The target is the response regulator receiver from Desulfurispirillum indicum.

Target sequence: MEVEEILKNKSVLIVEDEPLTRQMLARILSFRVGEVIVAANGKEGLELFHSRNPDIILSDLEMPVMNGADMIRAIRQVSPDKPIVVITAFDDDEHLACEADCVLVKPIFKKELLGVLAAVAQKL

Starting nanobody, numbered sequentially along the chain: QVQLQESGGGLVQPGGSLRLSCAASGDIDSIELLGWYRQSPGKQRELVATIFRSGSTTHVYSVKGRFTISRENAKNAWYLQMNSLKPEDTGVYYCHAIDEKLRSSWGQGTQVTVSS

Nothing here is measured in the lab: every structure and every effect on binding is a model's prediction.

In round 1, the predicted binding call for R103K is a loss. The nanobody's R103, in CDR3, rests against the target's loop residue P107, while the lysine variant has no reliable pose. Lysine keeps the charge, so positive charge alone appears insufficient here. The starting design remains the parent sequence and stays so until a mutation beats it.

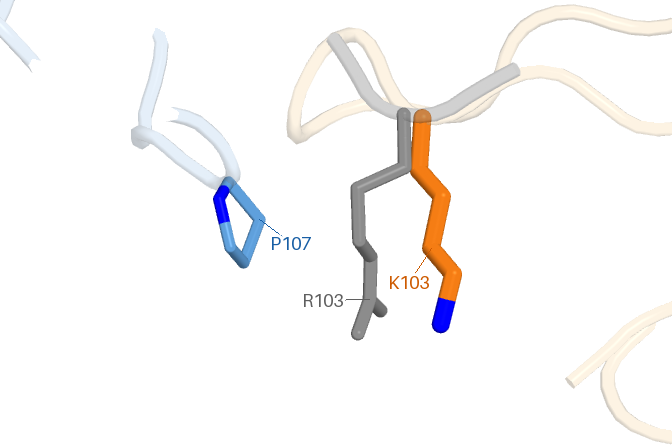
R103K beside the target's P107, with the old side chain in gray, the new one in orange and target residues in blue. Each close-up shows one of several predicted models, with close polar atoms joined by dashes; the discussion ignores those that don't recur across predictions.

Following K101E/R103K, the modelled complex shows impaired binding. K101 in CDR3 lies against the target's P107 and F109 and makes a backbone-to-backbone hydrogen bond with I108. Glutamate shortens the side chain and reverses its charge, but R103K already loses alone, so K101E's share is unknown.

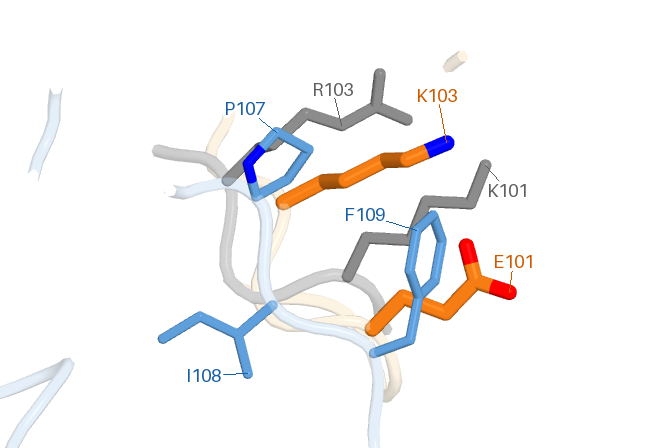
K101E/R103K with the target's P107, I108 and F109.

Checked in silico, G35L/S104N looks like a downgrade. G35 in CDR1 only grazes the target's L20, and S104 in CDR3 has no consistent contact. Leucine may crowd the space glycine leaves, though the two mutations can't be separated.

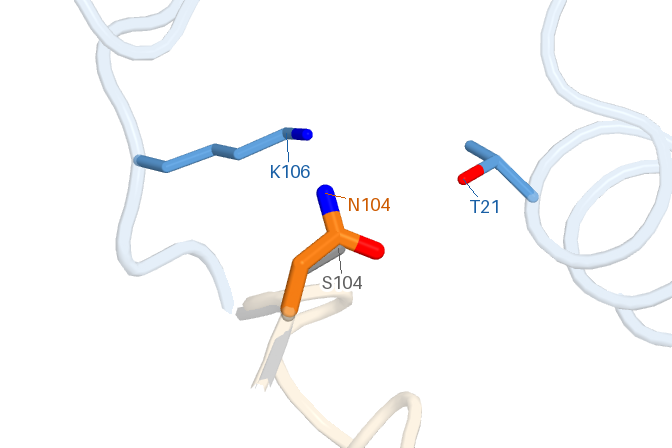
S104N overlaid on the parent pose, with the target's T21 and K106.

The computed call for E100D is essentially no change. E100 in CDR3 brushes the target's I108, F109 and K110, while the shorter aspartate brushes M24 and I108. The nanobody's I98 also loses contact with the target's T21. Neither acid is closely engaged, which may explain the tolerance. The parent sequence keeps E100.

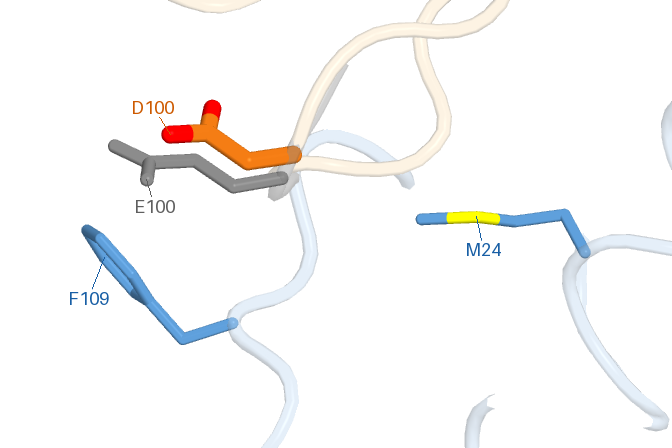
E100D with the target's M24 and F109.

With T50G, predicted binding weakens. T50 in CDR2 sits against the target's helical residues L20 and Q23 and hydrogen-bonds to Q23. Glycine has no side chain to do either job, and the variant can't be placed with confidence.

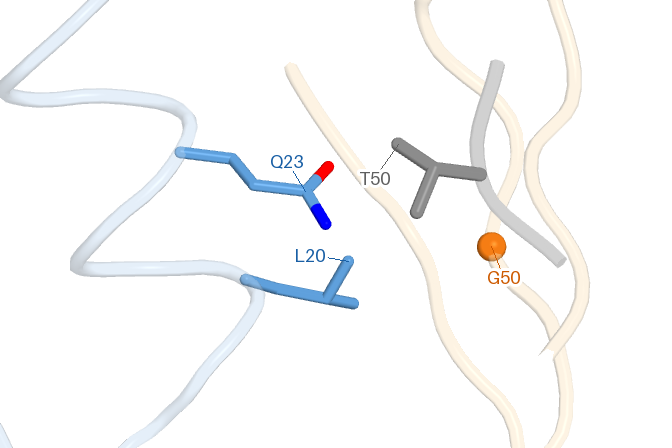
T50G with the target's L20 and Q23.

H96N comes out of the calculation as a downgrade. The ring of H96 in CDR3 lies against the target's E18 and L20. Asparagine can still form hydrogen bonds but offers less surface, suggesting that polarity alone doesn't replace histidine's fit.

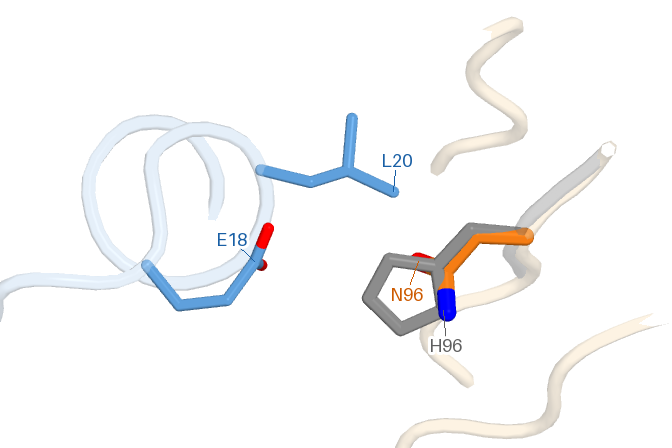
H96N overlaid on the parent pose, with the target's E18 and L20.

For D29L/R103K, the predicted call is a loss. D29 in CDR1 makes no lasting target contact, so leucine has no obvious partner there. The pair also carries the unfavorable lysine at the position facing the target's P107, leaving D29L's own effect unresolved.

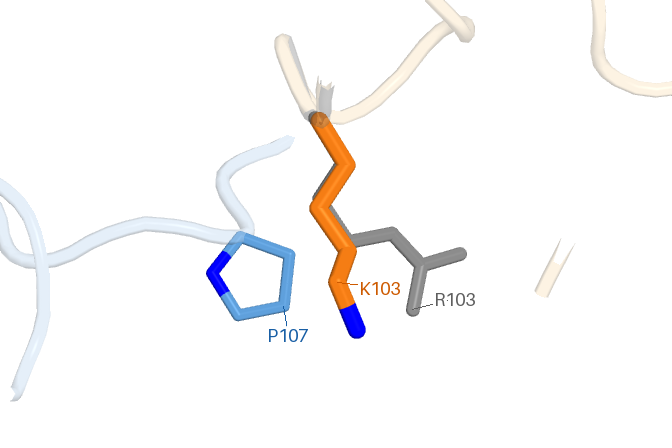
R103K with the target's P107.

After L34R, the complex is expected to bind less well. L34 in CDR1 has only a glancing contact with the target's L20. This position usually points into a nanobody's core, so a charged arginine may disturb the fold that supports the interface.

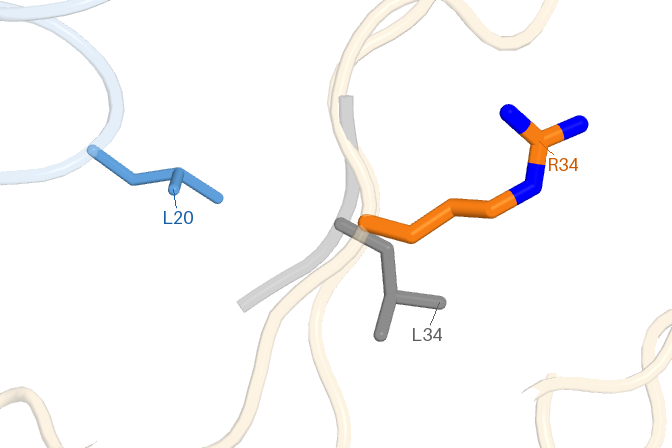
L34R overlaid on the parent pose, with the target's L20.

Modelled next, T50F looks like a step down. Phenylalanine removes the hydroxyl that bonds to the target's Q23 and brings a large ring next to L20. With glycine also losing, the site seems to suit a small side chain that fills the gap without crowding it.

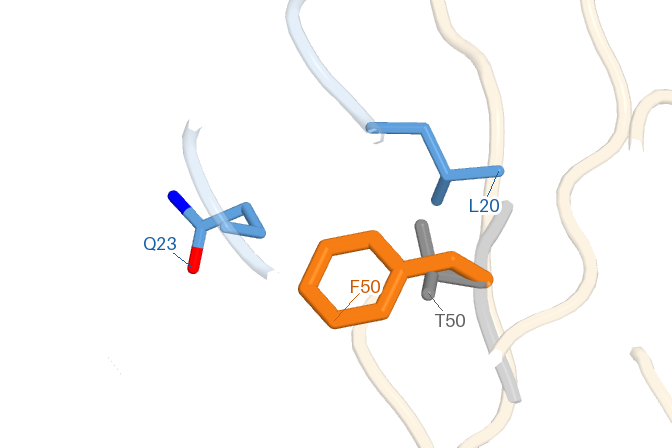
T50F with the target's L20 and Q23.

The predicted call for I98V is a loss. I98 in CDR3 nestles against L20, T21 and M24 on the target's helix. Valine is just one carbon smaller, yet the pose becomes uncertain, so this largely hydrophobic patch probably needs a close fit.

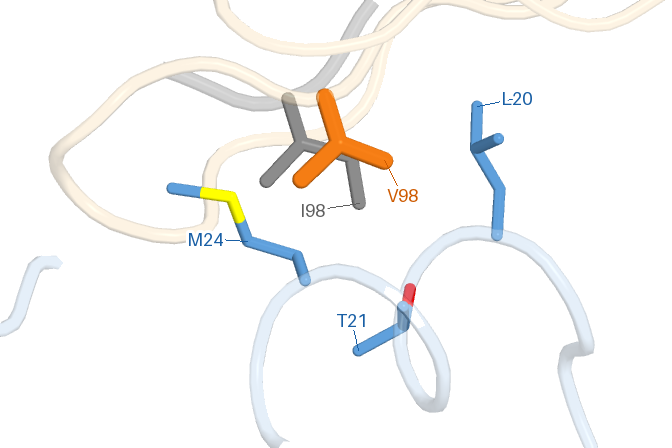
I98V with the target's L20, T21 and M24.

Following T58A, computed binding is impaired. T58 in CDR2 only skims the target's Q23, and alanine removes its hydroxyl and branching. That faint contact doesn't explain the loss.

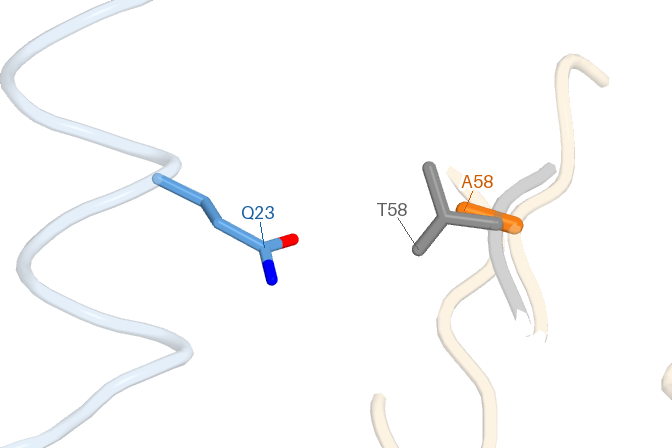
T58A with the target's Q23.

Run through the model, F52L/L102E looks like a downgrade. F52 in CDR2 leans on the target's R27. L102 in CDR3 sits against the target's M24 and L25, with a backbone hydrogen bond to K106. The pair removes an aromatic ring from beside an arginine and puts a charge into a greasy pocket, and either could be costly.

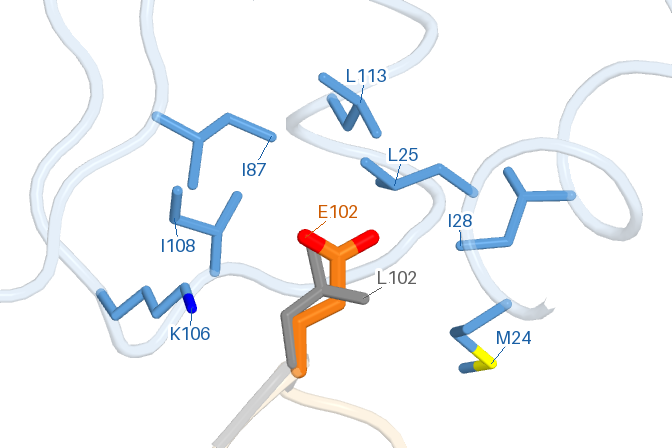
L102E overlaid on the parent pose, with target residues including M24, L25, I87 and K106.

The computed verdict on E32Y/R103K is a loss. E32 in CDR1 touches the target's M24, and tyrosine replaces its acid with a bulky ring. With R103K present again and no dependable pose, this round says little about tyrosine itself.

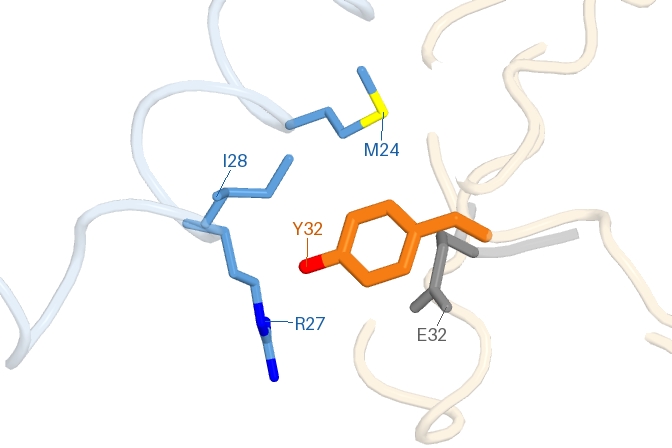
E32Y with the target's M24, R27 and I28.

With S104L, the modelled complex binds less well. The parent's serine has no persistent target contact, so lost contacts can't account for this. Both larger residues tried here appear in losing variants, perhaps because they disturb the end of CDR3.

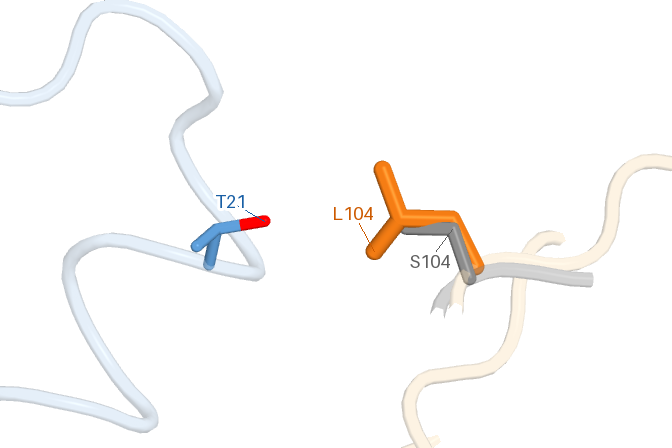
S104L with the target's T21.

Checked computationally, F52L/I98L looks like a step down. It removes the ring beside the target's R27 and moves the branch point of the side chain facing L20, T21 and M24. A need for isoleucine's exact shape would fit both this and I98V, but F52L could be responsible too.

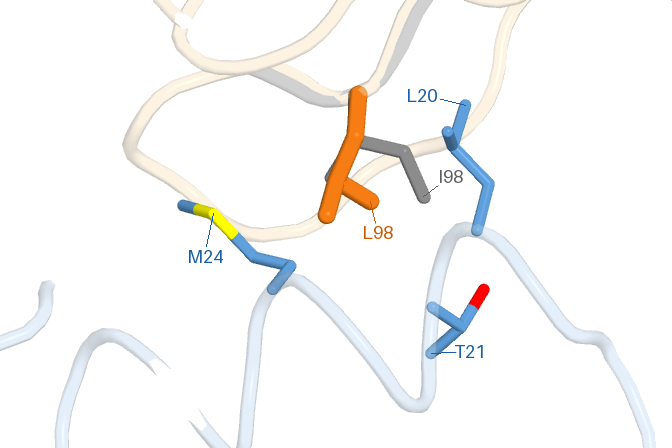
I98L overlaid on the parent pose, with the target's L20, T21 and M24.

The predicted binding call for K101R is a gain. Arginine keeps lysine's contacts with the target's P107 and F109 and the backbone hydrogen bond to I108, and now also lies against I108. Its longer side chain and flat tip probably cover this hydrophobic loop more fully. The K101R variant becomes the parent sequence.

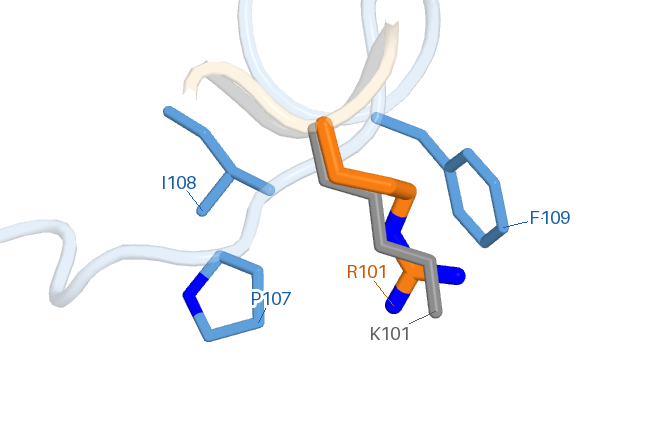
K101R with the target's P107, I108 and F109.

Following L33F/H96F, predicted binding is severely impaired relative to the new parent. L33 in CDR1 meets the target's L20 and M24, while H96 meets E18 and L20. Two phenyl rings may overcrowd L20, and the one at 96 offers nothing polar to E18. The blame can't be divided, and both mutations are dropped.

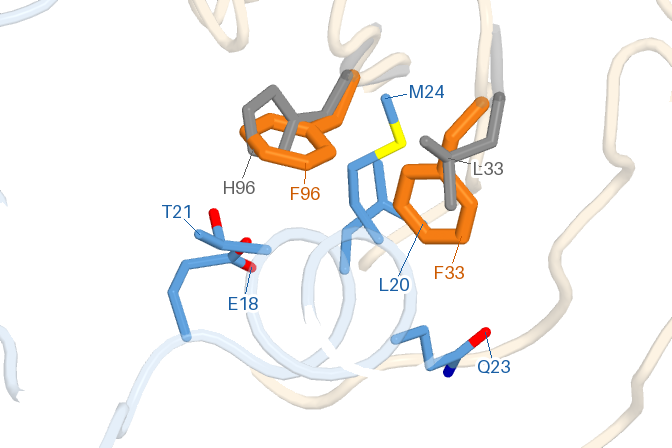
L33F/H96F overlaid on the parent pose, with the target's E18, L20, T21, Q23 and M24.

In silico, R103Y looks like a downgrade. Tyrosine still rests on the target's P107, but contacts shift elsewhere. The nanobody's L33 gains the target's Q23, T50 loses both its packing and its hydrogen bond there, and L102 loses the target's I108. The ring may nudge the binder into a poorer fit, so R103 stays.

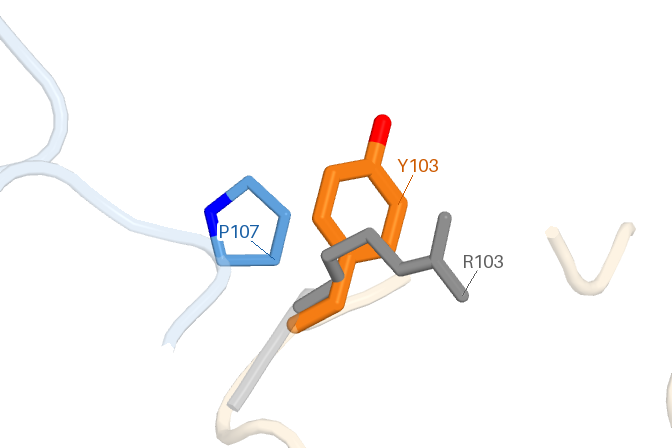
R103Y with the target's P107.

The predicted call for F52W/R103Q is a large gain. Where F52 reaches only the target's R27, tryptophan spans Q23, M24 and R27, and Q103 keeps the contact with P107. The nanobody's E32 gains a salt bridge to the target's R27, Y37 picks up P19, and L33 trades M24 for Q23. T50 lets go of Q23, as it does with R103Y, so that hydrogen bond is evidently dispensable. Wider coverage of the helix is a plausible explanation, but neither mutation is tested alone. Both are carried forward.

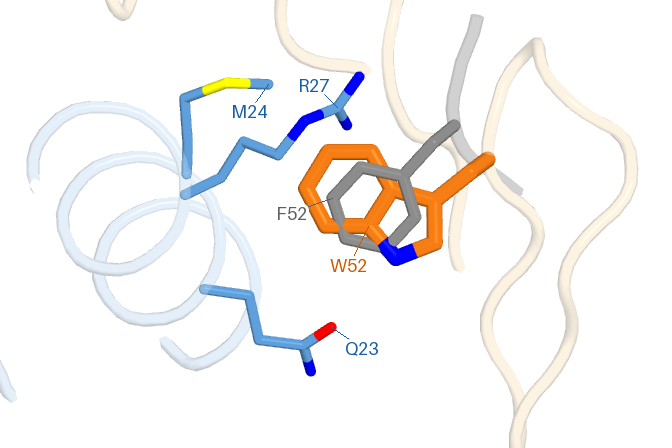
F52W with the target's Q23, M24 and R27.

The best design overall is K101R/F52W/R103Q, with a confidently modelled interface and far better predicted binding than the start.

Final sequence: QVQLQESGGGLVQPGGSLRLSCAASGDIDSIELLGWYRQSPGKQRELVATIWRSGSTTHVYSVKGRFTISRENAKNAWYLQMNSLKPEDTGVYYCHAIDERLQSSWGQGTQVTVSS

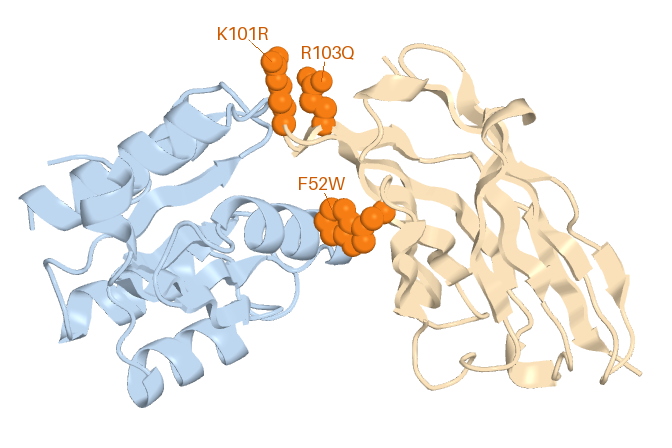
The whole final complex, with the target in pale blue, the nanobody in pale orange and the mutated side chains as orange spheres.

Along the target's helix, the predictions favor a snug, mostly hydrophobic fit around L20 and M24 from the nanobody's L33, I98 and a small T50. The best design adds a broad aromatic, W52, across the target's Q23, M24 and R27, with the acidic E32 paired to R27. The target's E18 takes hydrogen bonds from the nanobody's H96 and framework Y37, while Y37 and L47 cover the target's P19.

In CDR3, the predictions favor a hydrophobic L102 against the target's M24, L25, I87 and K106, and a long arginine at 101 along P107, I108 and F109, with its backbone bonded to I108. Glutamine works at 103 in the company of W52, whereas lysine and tyrosine each lose to arginine.

The modelled results argue against trimming H96 or I98, removing or greatly enlarging the T50 side chain, and adding rings at 33 and 96 together. Residues with little target contact aren't automatically free to change either: E100D is tolerated, but L34R, T58A and S104L all weaken predicted binding.